# Editing a minibinder against polyphenol oxidase

The target is polyphenol oxidase from Pseudomonadota.

Target sequence: MGAAHAGWRGLCGGVIERTLDAMTQRLRASGQEADPTWLAWLGPAIGPTCFEVGAEVRQAFIEAAQPGELPATQAAFVEGASADKFFADLYALARLRLARVGCTDVYGGGLCTMTDAERFYSYRRERTTGRMATLIWRAE

Starting binder sequence: RDVVVVEQRGDLVVVVAARRERGVSFYAATVRLERDRRRPTVVSEVDLENPENPSAELPESVLAVLR

All structures and binding effects here are model predictions, so experiments might show something different.

## 1. R to H at position 9

Binder R9 sits in a loop with no lasting target contact. Does H enhance binding?

No, predicted binding is about the same. H9 also finds no steady partner, which probably explains the tie. The starting design remains the current lead.

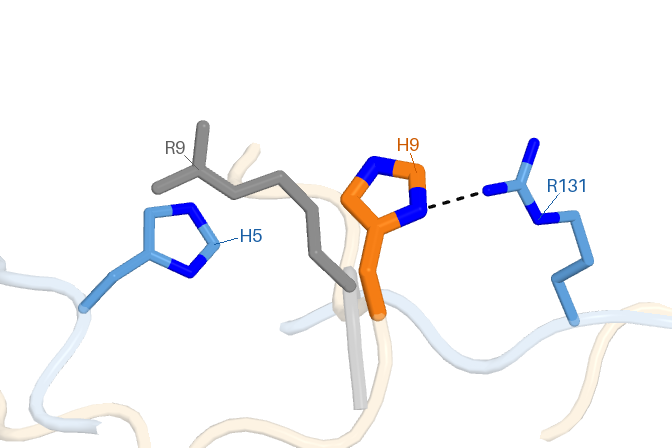
R to H at position 9, with the old side chain gray, the new one orange, and target H5 and R131 blue. Each close-up shows one of several predicted models, with close polar atoms joined by dashes; only those that persist from model to model count as bonds in the text.

## 2. Y to L at position 27

Y27, in the binder's third strand, forms a backbone hydrogen bond with target W137 and rests against W137 and A139. What would you expect L to do to binding?

It is predicted to strengthen it, and this design becomes the current lead. L27 keeps the same contacts, while binder R32 gains a hydrogen bond to the backbone of target E118. A smaller aliphatic side chain may fit better beside the tryptophan, though the contacts do not establish this.

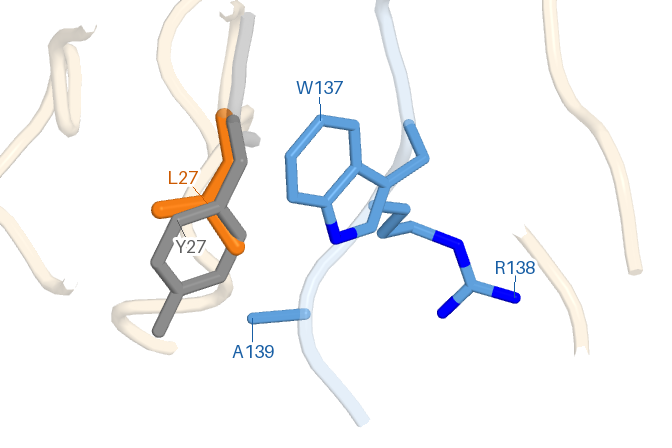
Y to L at position 27, with target W137, R138 and A139.

## 3. V to M at position 3, R to N at position 19

In the binder's loops, V3 grazes target I136 and W137, while R19 pairs backbones with target T37 and touches L39. Keep or toss these edits?

Toss; modelled binding worsens. M3 packs against target W137, N19 adds packing with target T37, and binder D2 gains a salt bridge to target R138. These gains do not explain the decline, and neither edit can be blamed alone.

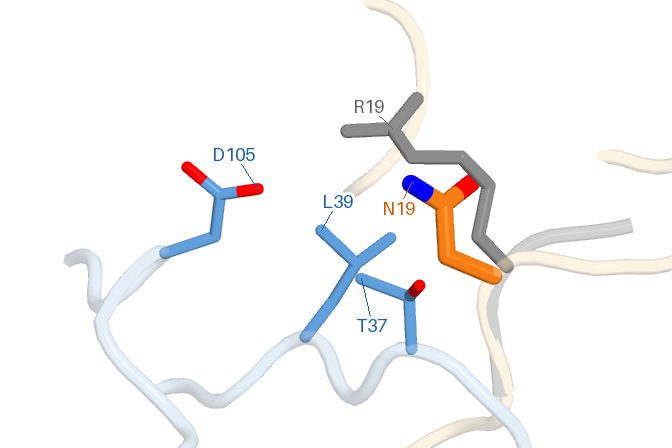
R to N at position 19, with target T37, L39 and D105.

## 4. E to R at position 7, Q to H at position 8

In the binder's first strand, E7 forms a salt bridge with target R131. Binder Q8 pairs backbones with target M132 and lies against M132 and A133. Is binding enhanced by these edits?

Yes, predicted binding is enhanced, and both join L27 in the current lead. R7 loses the salt bridge and only brushes the target. H8 keeps the glutamine's contacts and adds a hydrogen bond to target T134. That bond may help, but this design cannot separate the two edits.

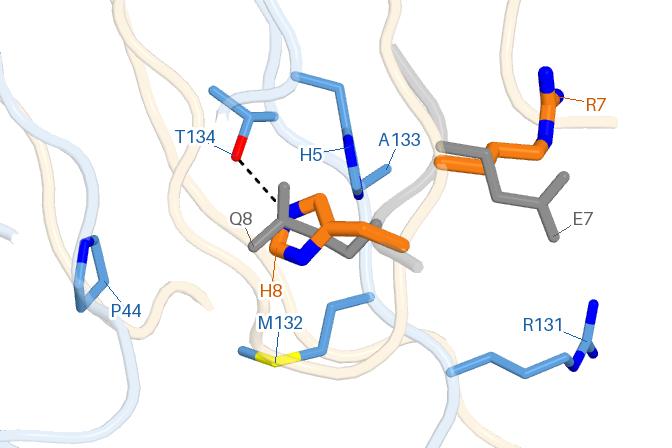
E to R at position 7 and Q to H at position 8, with target R131, M132, A133 and T134.

## 5. S to R at position 25, R to P at position 35

Binder S25, in the third strand, pairs backbones with target A139; binder R35, in a loop, has no regular target partner. Should these edits be avoided?

Not necessarily; together they are neutral in the model, and the current lead stands. R25 adds packing against A139, and P35 stays free of the target. The backbone bond survives and may be what matters here.

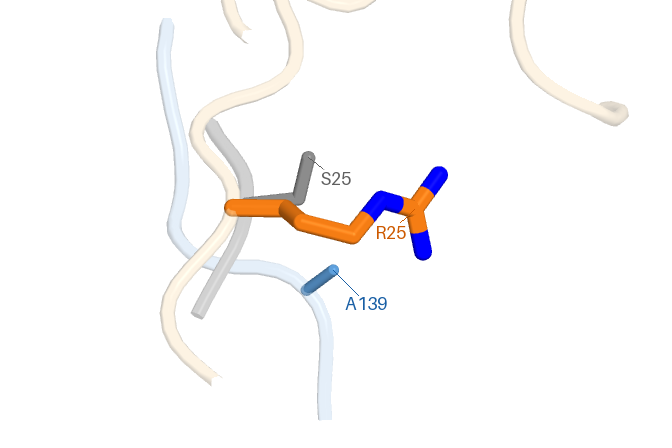
S to R at position 25, with target A139.

## 6. H to I at position 8

Binder H8 hydrogen-bonds to target T134, besides its contacts with M132 and A133. Does I enhance binding?

No, it sharply reduces predicted binding, so H8 stays. I8 retains the backbone bond and packing but loses the bond to T134. Its side chain cannot hydrogen-bond, which suggests that a polar group is valuable here.

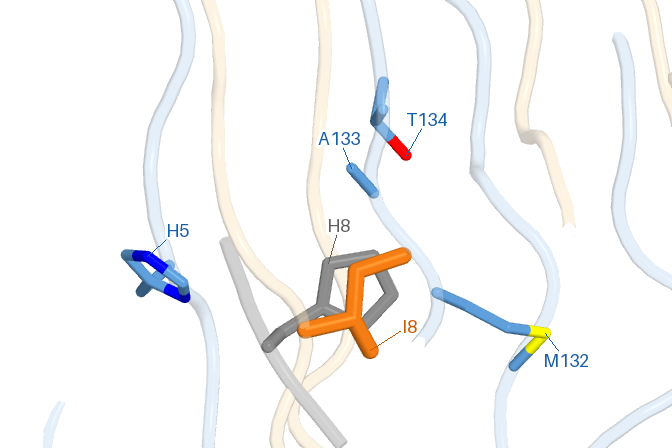
H to I at position 8, with target M132, A133 and T134.

## 7. H to W at position 8

Binder H8 offers a small polar ring to target M132, A133 and T134. What would you expect the larger ring of W to do?

It probably weakens binding, according to the model, and is dropped. W8 keeps its hold on M132 and reaches target T113, but the T134 bond and A133 packing disappear. An aromatic ring alone seems insufficient: of Q, H, I and W, only H makes that bond.

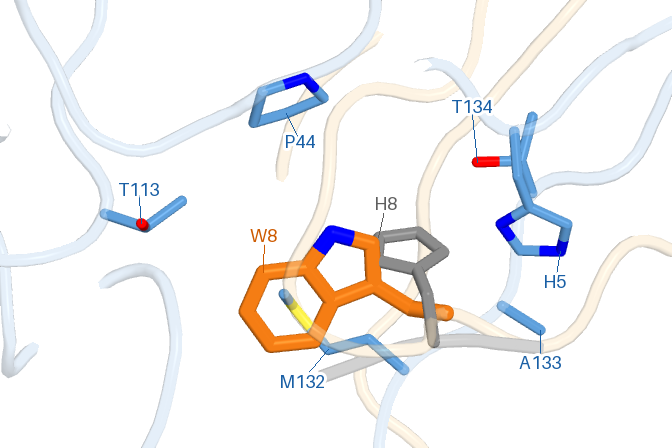
H to W at position 8, with target T113, M132, A133 and T134.

## 8. V to L at position 16

V16, in the binder's second strand, pairs backbones with target G2 and nestles among G2, L20, M23 and A40. Keep or toss L?

Either; computed binding hardly moves, and the current lead retains V. L16 trades packing with G2 for target T19 and keeps the rest. This largely hydrophobic patch appears to accept an extra carbon without rewarding it.

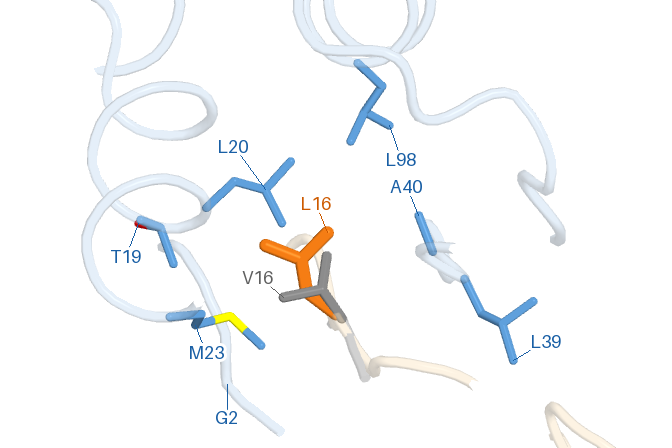
V to L at position 16, with target G2, T19, L20, M23 and A40.

## 9. A to G at position 17

Binder A17, also in the second strand, touches target M1 and pairs backbones with L39. Is binding enhanced by G?

No, predicted binding is diminished, so A17 stays. G17 keeps the backbone bond but loses M1, and binder V16 shifts its packing from target G2 and A40 to W38. Glycine lacks the methyl group and is more flexible, which may loosen the strand.

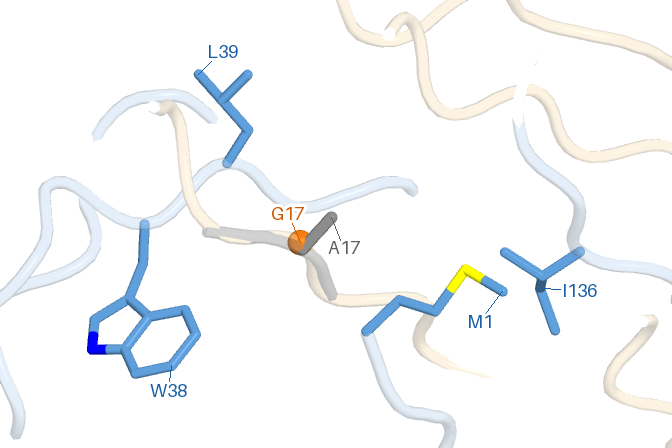
A to G at position 17, with target M1, W38 and L39.

## 10. L to F at position 48

Binder L48 leans from a loop onto target L39 and W41. Should F be avoided?

Not necessarily; it is predicted to be neutral, leaving the current lead in place. F48 keeps both partners and adds target A40. Either hydrophobic side chain seems to cover this surface adequately.

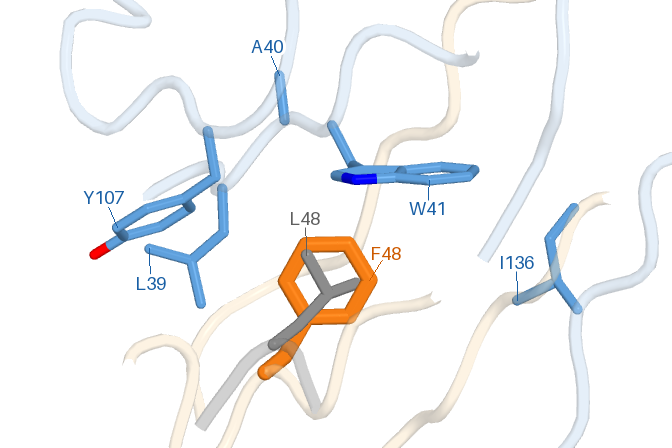
L to F at position 48, with target L39, A40 and W41.

## 11. L to V at position 12, L to Q at position 33

Both binder leucines lie in loops. L12 touches target A6, L42, A45, L90 and Y91, while L33 touches target R131 and M132. Does this design enhance binding?

No, it reduces modelled binding and is set aside. Backbone bonds to A6 and R131 persist, but V12 packs only against A45 and L90, and Q33 loses its packing. Reduced hydrophobic contact is a likely cause, though either edit could be responsible.

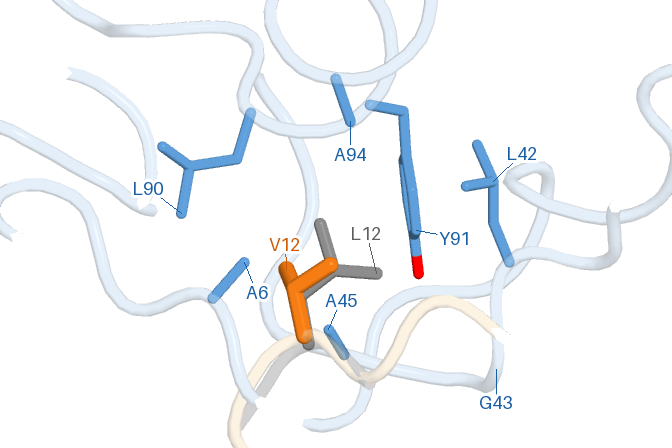
L to V at position 12, with target A6, L42, A45, L90 and Y91.

## 12. V to I at position 6, F to A at position 26

Binder V6, in the first strand, touches target H5 and pairs backbones with T134. Binder F26, in the third, covers target M1, I136 and R138. What would you expect these edits to do?

Probably nothing: predicted binding is similar, and neither is carried forward. I6 moves its packing to target A3, while A26 only skims the target. The ring may be dispensable, or new contacts, such as binder V24 with target L39, may compensate.

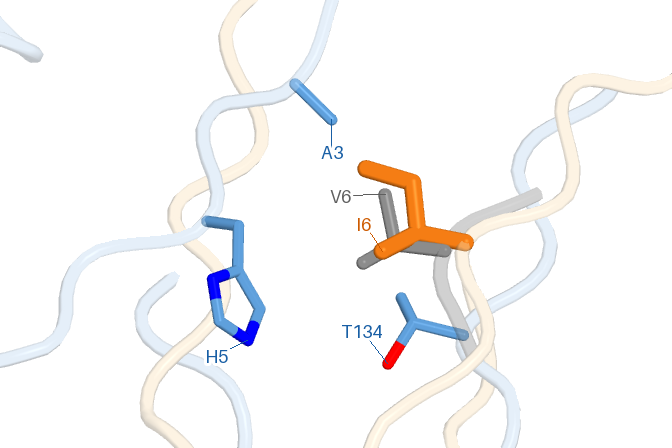
V to I at position 6, with target A3, H5 and T134.

## 13. D to F at position 2, L to Y at position 27

Binder D2, in a loop, touches target M1, and binder L27 lies against target W137 and A139. Keep or toss these edits?

Toss; computed binding worsens. F2 makes only glancing contacts, Y27 keeps the leucine's partners, and binder F26 and A28 lose target I136. The result fits the preference for L in design 2, although F2 may contribute.

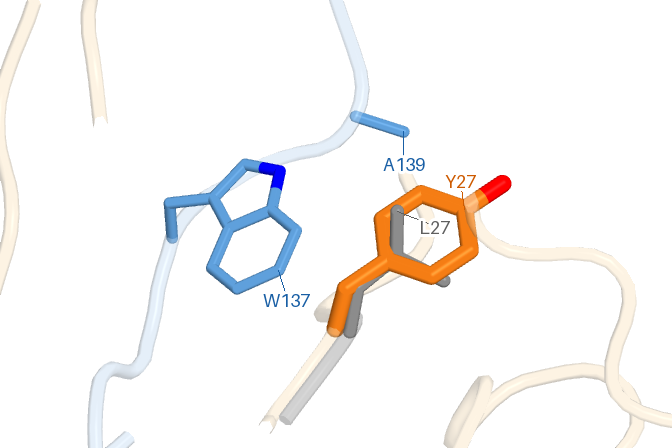
L to Y at position 27, with target W137 and A139.

## 14. V to A at position 46

V46, in the binder's fourth strand, rests on target W41. Is binding enhanced by A?

No, predicted binding is essentially unaltered, and V46 stays. A46 still reaches W41, so a methyl group may be enough here.

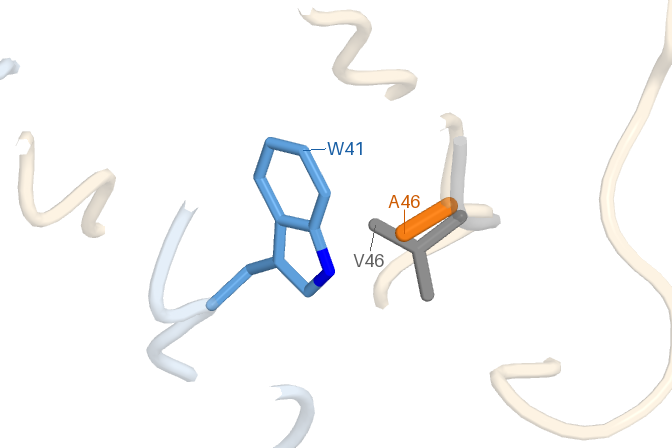
V to A at position 46, with target W41.

## 15. V to N at position 5

V5, in the binder's first strand, contacts target L135. Should N be avoided?

Not necessarily; it is neutral in the model, and the current lead is unchanged. N5 still touches L135, although binder V31 no longer does. This position apparently tolerates a small polar side chain.

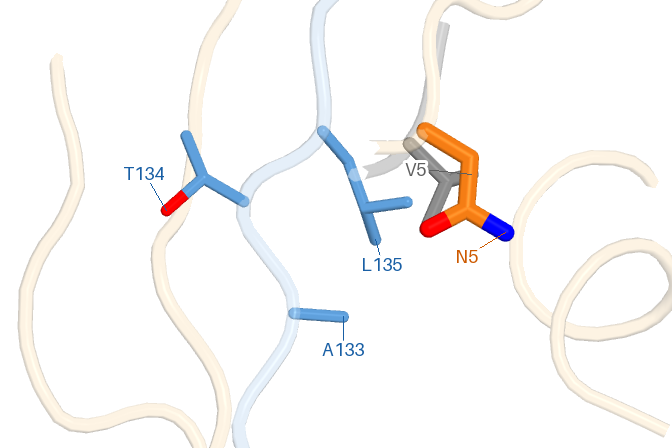
V to N at position 5, with target A133, T134 and L135.

## 16. V to Y at position 15

V15, in the binder's second strand, pairs backbones with target W41 and packs against W41 and I136. Does Y enhance binding?

No, it greatly reduces predicted binding and is discarded. Y15 adds contact with target T134, but binder R1, V6 and F26 lose contacts with target R138, H5 and I136, respectively. The bulky ring may crowd the interface and displace other residues.

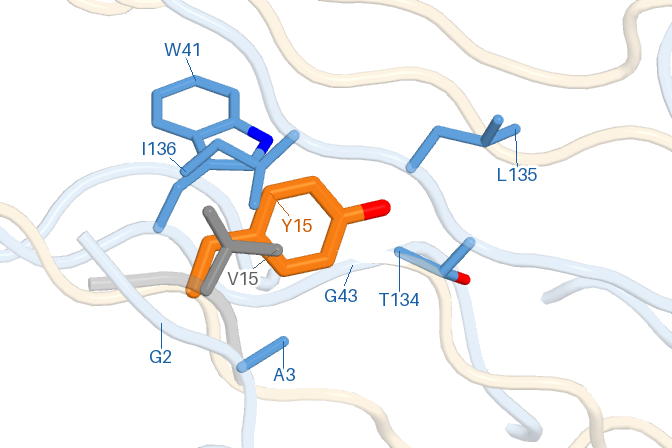
V to Y at position 15, with target W41, T134 and I136.

## 17. D to E at position 11

Binder D11, in a loop, touches and hydrogen-bonds to target H5. What would you expect E to do to binding?

Probably nothing, the model suggests, so D11 stays. E11 preserves both interactions, perhaps because the loop accommodates the longer acidic side chain.

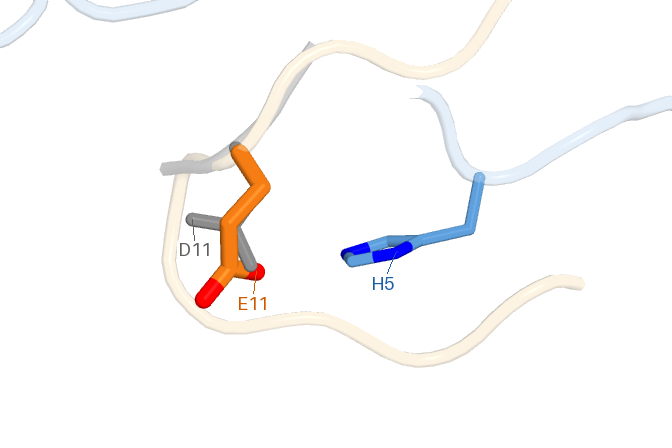
D to E at position 11, with target H5.

## What this target wants from a binder

The best overall is design 4, with predicted binding far better than at the start. It carries E to R at position 7, Q to H at position 8 and Y to L at position 27.

Final binder sequence: RDVVVVRHRGDLVVVVAARRERGVSFLAATVRLERDRRRPTVVSEVDLENPENPSAELPESVLAVLR

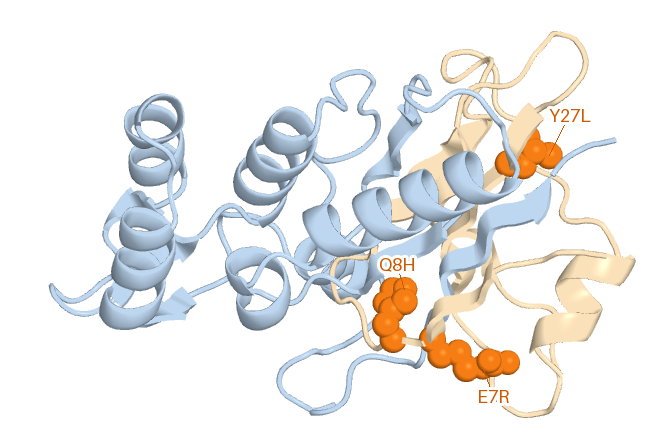
The final complex, with the target pale blue, the binder pale orange and the side chains that differ from the start as orange spheres.

Backbone pairing carries the modelled interface. The binder's first and third strands run along the target's 132–139 stretch, while its second strand pairs with target G2, A4, L39, W41 and G43.

On that framework, the predictions favor H at binder position 8, where it can hydrogen-bond to target T134, and L over Y at position 27, beside target W137. They favor compact V at position 15 and A over G at position 17. They also favor keeping the hydrophobic leucines at positions 12 and 33, which are tested only together. The separate value of binder R7 is unknown.

Binder positions 5, 9, 11, 16, 46 and 48 tolerate the edits tried without a predicted gain. The predictions argue most strongly against I at position 8 and bulky Y at position 15, and also against W at position 8 and G at position 17. They favor side chains that fit the paired strands over those that merely add contacts.